User: The target is a CopG family transcriptional regulator from Nitrososphaerota, possibly just one domain of it.

Target sequence: MEKDSKIKTRTVSFRIPEDVLHEIEKVAKTKLISTNGLINQILTQYTSWDKYEDRITMFRVPGESLQHILLHLDEVRRGEAVDIIFNIIRDWTLVSKKKFDIFSCLDTLEVYCRMVGVSIEDRVSNGVRSFVIMHNLGQNASILISDLAHKIFWELTRKKIETELTKTTVIAKVTTDF

Starting antibody Fv, numbered sequentially along each chain: VH: EVQLQESGPSLVKPSQTLSLTCSVTGDSMKYLMWSWIRKFPGNKLEYMGYIYYEDHENYHPSLKSRISITRDTSKNQYYLQLNSVTTEDTATYYCARSSLPYWGQGTSVTVSS VL: DIVLTQSPATLSVTPGDSVSLSCRASQSVDGLLHWYQQKSHESPRLLIKYADELESGIPSRFSGSGSGTDFTLSINSVETEDFGMYFCQQANEFPFTFGGGTKLEIK

In silico complex, binder last:
């Protein structure tokens, strides 16, 4: 992984309310990182996601509540949700990337997954590209994610994919020549 | 059920500003793409532009100098303003939801002296 | 801008005939081309999305095919309610564009 290349930094100064800074220092100590490190994580989160939050109808909900809601989706309602999610991803991709294809869509999905705390890893082995998606939302979430992945690859590449599911993981496999 | 209804003048004089309103029921417009599309005599369709959030409008390049799309989320309405109209702007105007549009009813606008 | 060219401009047919309408893009749009029907005094109606996916509620006599630059809308056994205008559209790259249309009319 070549993410440790030279990163340019600048030193700047801010006034921060003492009670806010004290809380940041406590959190940094609990996490065993520097105050500077925590502040950079917070600013990176903002520039990567939080400034765009209001462009998509997003709500913060407890994961357990969402998991219980997903238990009540039948196959028909799940298909409707997949269509709604796909349309939102399409329109957001067009607004942010100006073009909707498999590459711009996958870029959008990576951002979305990072925002919602869903891990996505992209692997290539023996001519097969695998997307490993990890979450903690239960079997019905895995089924929904799988259905969405099938729709994305079919609509954008005409390729059928294979998925393997657990209650917390979806592995989507496609040939590398898409 | 989402419904879109255009309203505004049916006749506008050349050089004036055309102003249209789209009233939306059954959905909040704050977070989705909302568009204006027009159909000229002779059946040519033109996607005029859209608003996704207030700071993310995009307009057809040929209209960019004289078009504005704005919204009022408290009224669940969005608006088209087209400045300096000519007879070539005579068309049926549609509001529409999404880039794969779900169309409103359409309103006919004639630009004539 | 991506130009979509539809042909023919007019098709005159008898109910029961099968027809094909062509849409050609000035550059590849992959499979991201959509078809609409518009009857007199009505708004356009989505028939086919993403080249070949039939929209819910559209009769199965409609079908679409193609990728890249060449696309076809097919109607098997035209019915009287099928007469009207047909448009293709791309919405994968802004500015989104439409074809000039094909008029399907009774012979």
């Amino acid at each position: 992984m070549e993410k440790d290349s030279k990163i340019k930094t600048r030193t700047v100064s801010f006034r921060i309310p003492e009670d806010v800074l004290h809380e940041i220092e406590k959190v940094a100590k609990t996490k065993l990182i520097s105050t500077n490190g925590l502040i950079n994580q917070i600013l990176t989160q903002y520039t990567s996601w939080d400034k765009y939050e209001d462009r998509i109808t997003m709500f913060r909900v407890p994961g357990e509540s969402l998991q219980h809601i997903l238990l009540h989706l039948d196959e028909v309602r799940r298909g409707e949700a997949v269509d709604i999610i796909f349309n939102i991803i399409r329109d957001w991709t067009l607004v942010s990337k100006k073009k909707f294809d498999i590459f711009s869509c996958l870029d959008t999905l990576e951002v979305y997954c990072r925002m919602v705390g869903v891990s996505i890893e992209d692997r290539v082995s023996n001519g097969v590209r695998s997307f490993v998606i990890m979450h903690n939302l239960g079997q019905n979430a895995s089924i929904l994610i799988s259905d969405l992945a099938h729709k994305i690859f079919w609509e954008l590449t005409r390729k059928k994919i294979e998925t393997e599911l657990t209650k917390t993981t979806v592995i989507a496999k496609v040939t590398t020549d898409f | 059920e989402v419904q879109l209804q255009e309203s505004g003048p049916s006749l506008v004089k050349p050089s004036q500003t055309l102003s249209l309103t789209c009233s939306v029921t059954g959905d909040s417009m704050k977070y989705l793409m909302w568009s204006w599309i027009r159909k000229f005599p002779g059946n040519k369709l033109e996607y005029m532009g859209y608003i996704y959030y207030e700071d993310h409008e995009n307009y057809h390049p040929s209209l960019k100098s004289r078009i504005s799309i704005t919204r009022d989320t408290s009224k669940n309405q969005y608006y088209l303003q087209l400045n300096s109209v000519t007879t070539e702007d005579t068309a049926t105007y549609y509001c529409a939801r999404s880039s794969l549009p779900y169309w409103g009813q359409g309103t006919s606008v004639t630009v004539s002296s | 801008d991506i130009v979509l060219t539809q042909s023919p401009a007019t098709l005159s047919v008898t109910p029961g005939d099968s027809v094909s309408l062509s849409c050609r893009a000035s550059q590849s749009v992959d499979g991201l081309l959509h078809w609409y029907q518009q009857k007199s005094h009505e708004s356009p109606r989505l028939l086919i999305k993403y080249a070949d996916e039939l929209e819910s509620g559209i009769p199965s006599r409609f079908s679409g095919s193609g990728s890249g630059t060449d696309f076809t809308l097919s109607i098997n056994s035209v019915e009287t309610e099928d007469f009207g205008m047909y448009f293709c559209q791309q919405a994968n790259e802004f500015p989104f564009t439409f074809g000039g249309g094909t008029k399907l009319e009774i012979k």

Expert: Every structure here, and every gain, loss or tie, is a computed estimate rather than a measurement.

User: Suppose someone swaps in light-chain Y50→F/D52→A. Is that an upgrade for binding?

Expert: No, a predicted downgrade, so the starting design stays. Y50 packs against target F86 and E155 and hydrogen-bonds to R90 and R158, while D52 forms a salt bridge with R158. Removing the hydroxyl and the charge plausibly costs polar contacts, but the variant's modelled pose is too uncertain to confirm this.

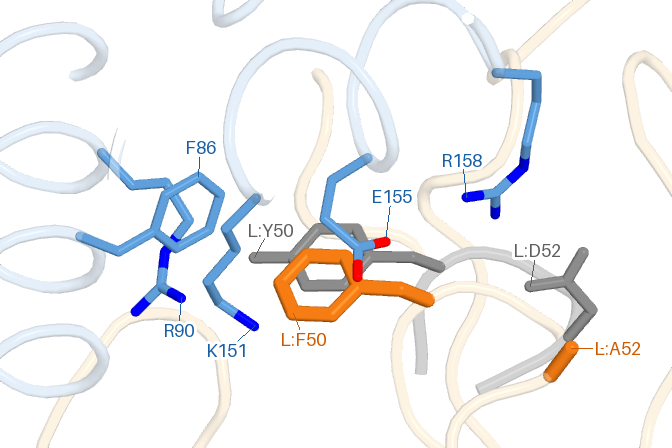
Light-chain Y50→F/D52→A near target F86, R90, E155 and R158, with old side chains gray, new ones orange and target residues blue. In every panel, a dashed line is a polar contact in that particular model; the discussion ignores those that don't recur across predictions.

User: With light-chain A91→F/F94→L, is the complex more or less stable?

Expert: Far more stable, by prediction, and both substitutions carry forward. A91 only grazes target L94, and F94 only grazes target K98. Now F91 packs against target R90, while light-chain L94 packs against target L94 and K98 and makes a backbone hydrogen bond with K98. A closer fit probably outweighs the polar contacts lost elsewhere, though neither substitution can take sole credit.

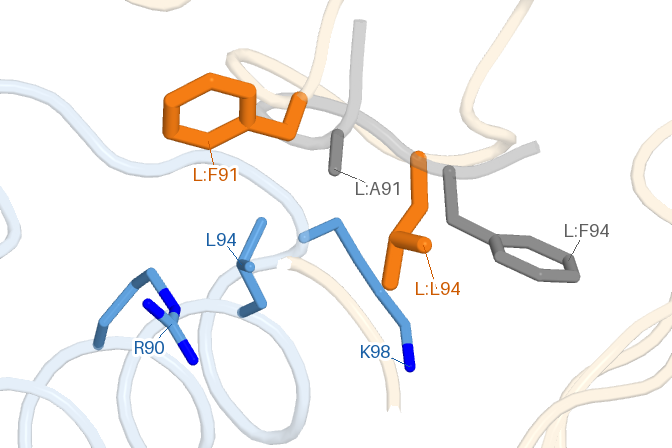
Light-chain A91→F/F94→L beside target R90, L94 and K98.

User: Does heavy-chain K30→E with light-chain L94→I make the binder stick better?

Expert: No, predicted binding stays roughly where it is, so neither is kept. K30 only brushes target R55, I56 and T57, and E30 has no lasting contact. Isoleucine stops packing against target K98 but keeps the backbone bond and the contact with target L94, which may be enough.

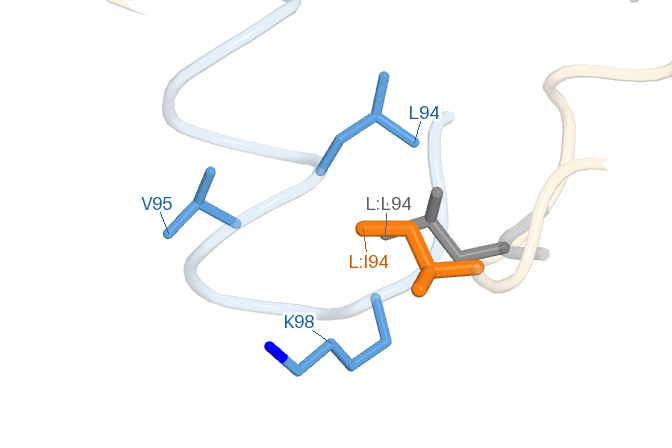
Light-chain L94→I beside target L94, V95 and K98.

User: Is heavy-chain M33→I/Y52→F an upgrade?

Expert: Yes, a predicted upgrade, and it becomes the best design so far. Like methionine, I33 packs against target D91, L94 and V95 and bonds to D91 through its backbone. F52 keeps tyrosine's contact with V95. The gains appear nearby: heavy-chain L32 reaches target I88, and heavy-chain S98 and S99 regain hydrogen bonds to target R90. The pair may seat the loops better.

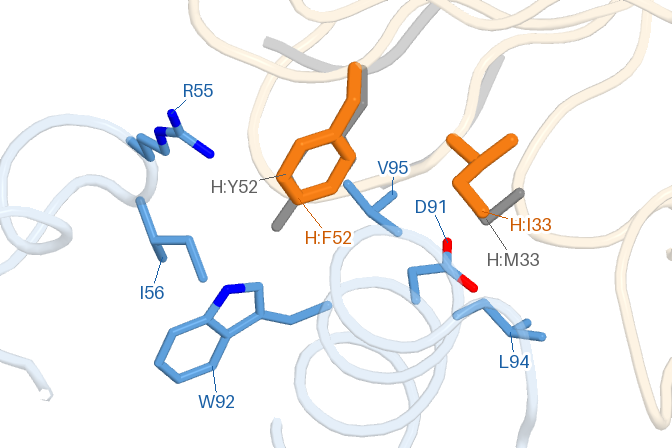
Heavy-chain M33→I/Y52→F near target D91, W92, L94 and V95.

User: Suppose light-chain N92→Y goes in. Does that improve binding?

Expert: No, it is a predicted downgrade and is dropped. N92 makes two hydrogen bonds to the backbone of target F100. Tyrosine adds packing against target K99 but keeps only the backbone-to-backbone bond, so a small amide may suit this loop better.

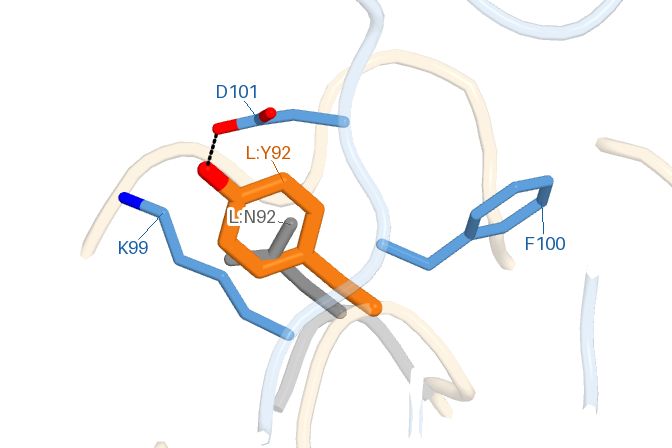
Light-chain N92→Y beside target K99, F100 and D101.

User: Would heavy-chain F52→Y with light-chain L94→H make the complex more or less stable?

Expert: Far less stable in the prediction, so both are discarded. Position 52 packs against target V95 either way, but histidine loses leucine's packing on target L94 and K98 and the backbone bond to K98. A polar ring may fit poorly there, although the restored tyrosine could share the blame.

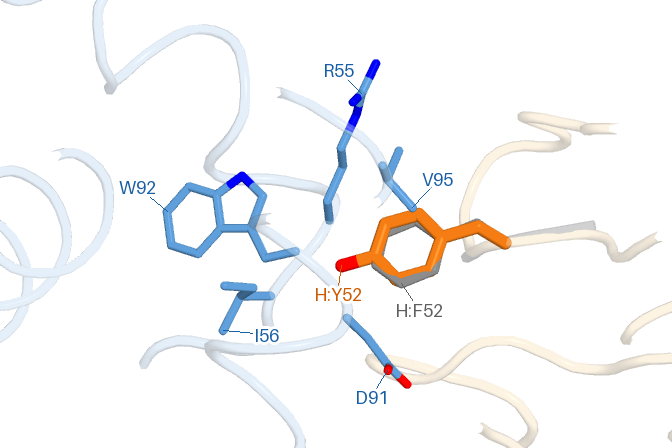
Heavy-chain F52→Y near target D91, W92 and V95.

User: Does heavy-chain Y53→Q strengthen binding?

Expert: No, computed binding is about the same, and tyrosine stays. Y53 packs against target D54 and R55. Glutamine gives up D54 but still lies against R55 and hydrogen-bonds to its backbone, apparently an even trade.

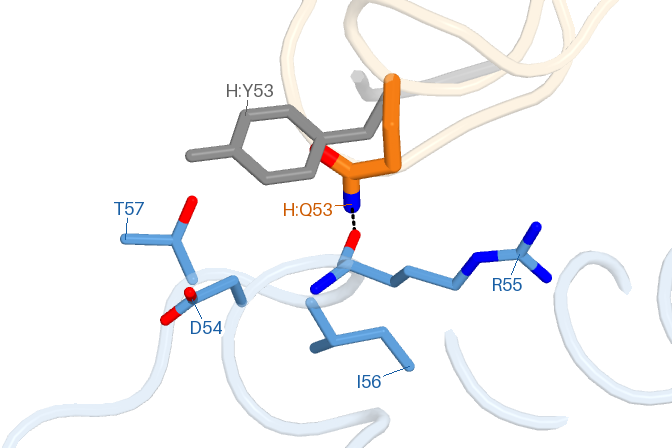
Heavy-chain Y53→Q beside target D54, R55, I56 and T57.

User: Is heavy-chain Y31→L an upgrade?

Expert: Yes, a predicted upgrade, and it is kept. In CDR-H1, tyrosine rests on target T57 and I88, whereas leucine contacts I56 and I88, two greasy partners that likely suit it well. Heavy-chain M29 also reaches target I84, and heavy-chain Y50 gains a hydrogen bond to target K98.

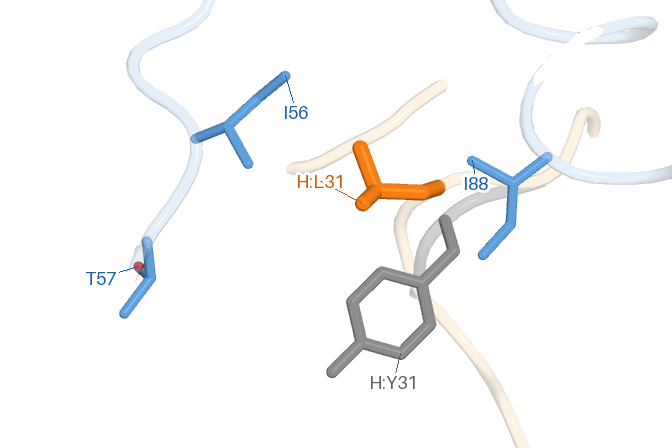
Heavy-chain Y31→L beside target I56, T57 and I88.

User: Suppose heavy-chain S98→N and light-chain N92→Q go in together. Is that a step up?

Expert: No, a predicted step down, and neither is adopted. In CDR-H3, S98 hydrogen-bonds to target R90 and D91, while the larger asparagine hardly reaches R90. Q92 keeps both bonds to target F100 and adds packing against K99. The lost serine bonds are therefore the likelier cause, though the pairing leaves that open.

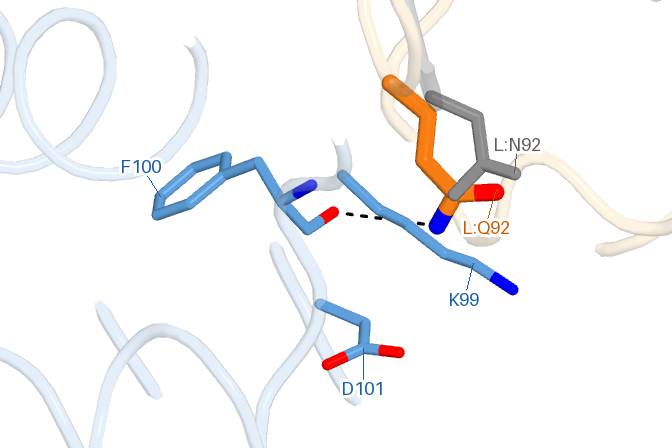
Light-chain N92→Q beside target K99, F100 and D101.

User: With heavy-chain F52→Y/H56→N, is the complex more or less stable?

Expert: Less stable, as modelled, so the best design so far stands. F52 now packs against target D91, W92 and V95, and tyrosine loses W92. H56 packs against V95, which asparagine only skims. Thinner coverage of this hydrophobic patch may explain the drop.

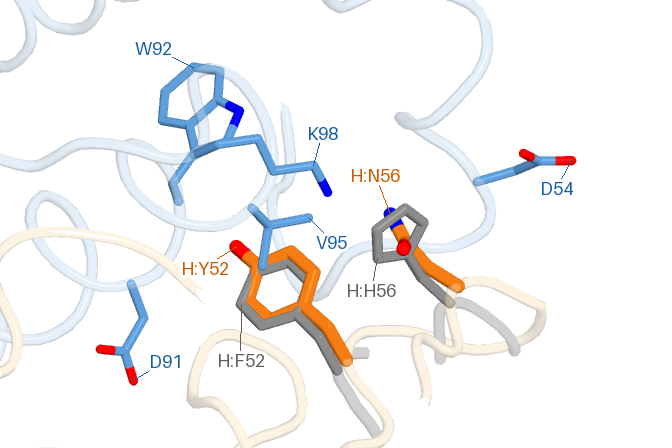
Heavy-chain F52→Y/H56→N near target D91, W92 and V95.

User: Does heavy-chain N58→D help the binder hold on?

Expert: No, predicted binding is roughly unchanged, and it is not kept. Asparagine makes only faint contact with target K98, and aspartate forms a salt bridge with it. The cost of pulling both charges from water may cancel the attraction.

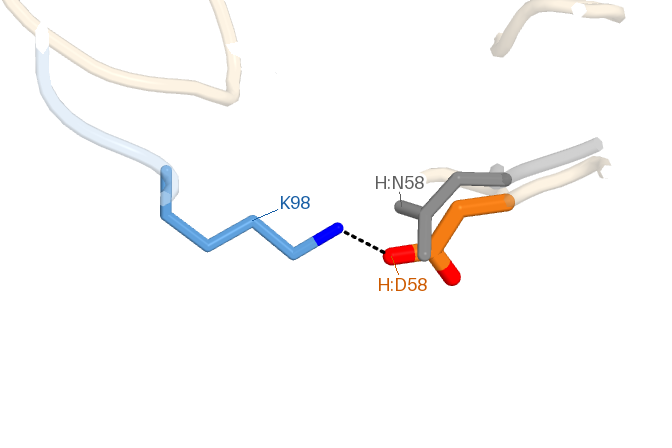
Heavy-chain N58→D beside target K98.

User: Is heavy-chain L32→W an upgrade?

Expert: No, a predicted downgrade, so leucine stays. Both side chains pack against target N87 and I88. With tryptophan, the light chain gains contacts, but heavy-chain M29, Y50 and F52 lose theirs with target I84, K98 and W92, respectively. The bulky ring may shift the binder out of position.

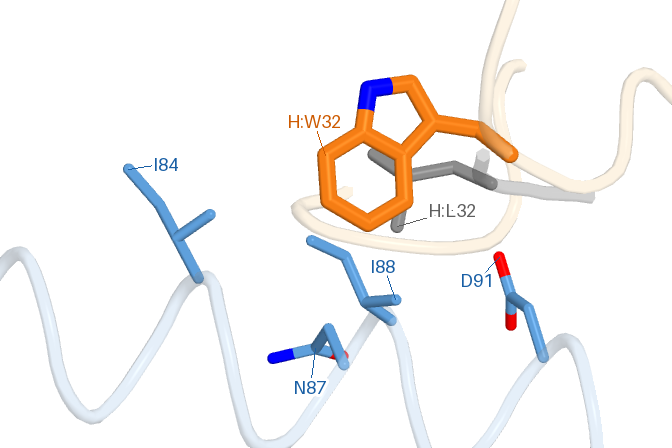
Heavy-chain L32→W near target I84, N87, I88 and D91.

User: Suppose someone swaps in heavy-chain I33→V. Is that better for binding?

Expert: No, a large predicted downgrade, and isoleucine stays. Valine keeps the backbone bond and packing with target D91 but loses L94 and V95, and heavy-chain M29 and L32 slip off target I84 and I88. Methionine and isoleucine both reach L94 and V95, which suggests that valine is too short.

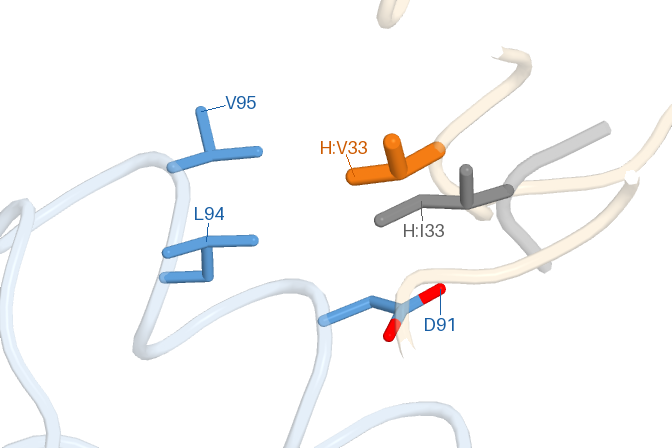
Heavy-chain I33→V beside target D91, L94 and V95.

User: Does light-chain G31→Y leave the complex more or less stable?

Expert: More stable, by prediction, and it carries forward. In CDR-L1, glycine makes no consistent contact, while tyrosine packs against target T157 and R158. Covering this unused surface seems to outweigh the loss of heavy-chain S99's hydrogen bonds and of light-chain E53's salt bridge to target R158.

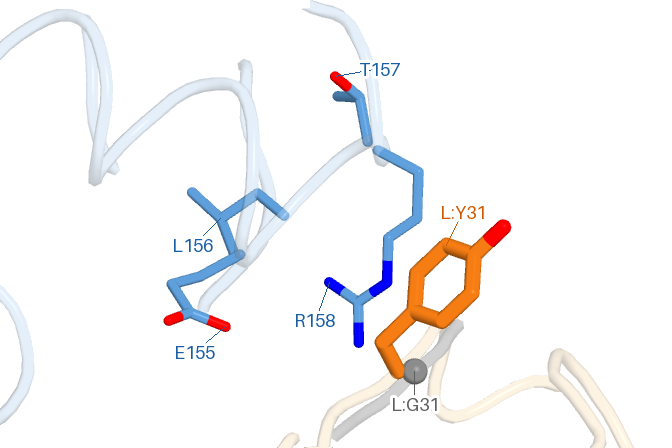
Light-chain G31→Y beside target E155, L156, T157 and R158.

User: Does light-chain D30→R/D52→E make the binder stick better?

Expert: No, predicted binding is worse, and both are dropped. D30 just grazes target D101 and L156. Arginine packs against D101 and bonds to the F100 backbone, but it brings a positive charge near target K99, and light-chain N92 loses a bond to F100. E52 keeps aspartate's salt bridge to target R158 and adds packing, so the arginine is the more likely culprit, though it is not tested alone.

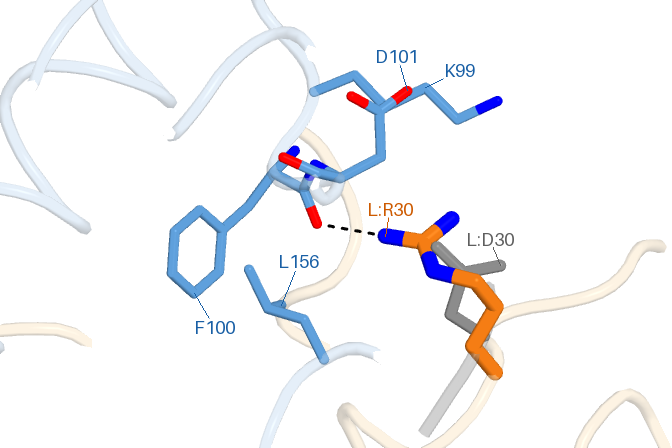
Light-chain D30→R near target K99, F100, D101 and L156.

User: Which design is best overall?

Expert: The one with heavy-chain Y31→L/M33→I/Y52→F and light-chain G31→Y/A91→F/F94→L. It is predicted to bind far better than the start, with a confidently modelled interface.

Its sequence is: VH: EVQLQESGPSLVKPSQTLSLTCSVTGDSMKLLIWSWIRKFPGNKLEYMGYIFYEDHENYHPSLKSRISITRDTSKNQYYLQLNSVTTEDTATYYCARSSLPYWGQGTSVTVSS VL: DIVLTQSPATLSVTPGDSVSLSCRASQSVDYLLHWYQQKSHESPRLLIKYADELESGIPSRFSGSGSGTDFTLSINSVETEDFGMYFCQQFNELPFTFGGGTKLEIK

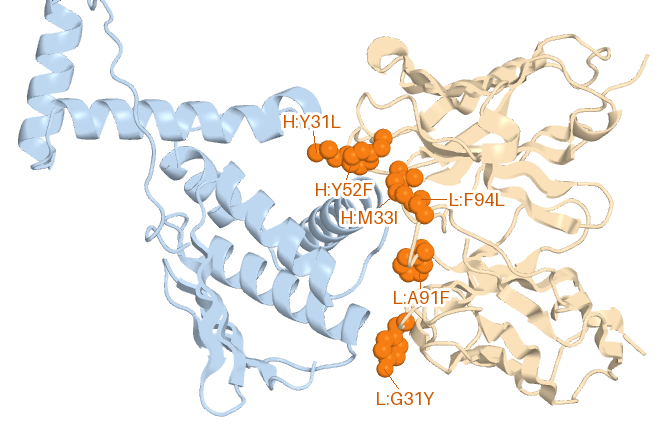
The whole final complex, with the target pale blue, the binder pale orange and side chains that differ from the start as orange spheres.

User: What does this target want from a binder?

Expert: The predictions favor well-fitted hydrophobic side chains along the target helix from I84 to V95. Heavy-chain M29, L31 and L32 surround target I88, heavy-chain I33 reaches L94 and V95, and heavy-chain F52 covers W92 and V95. Light-chain F91 lies against target R90, and leucine, or perhaps isoleucine, at light-chain 94 meets target L94.

They also favor tyrosine at light-chain 31 against target T157 and R158, and keeping the polar anchors: heavy-chain S98 on target R90 and D91, light-chain Y50 and D52 on R90 and R158, and light-chain N92 on the F100 backbone.

The predictions argue against shortening heavy-chain 33 and against bulky rings at heavy-chain 32 or light-chain 92. Less certainly, since they appear only in pairs, they disfavor tyrosine at heavy-chain 52, histidine at light-chain 94 and a positive charge near target K99. An extra salt bridge to target K98 brings no clear predicted gain.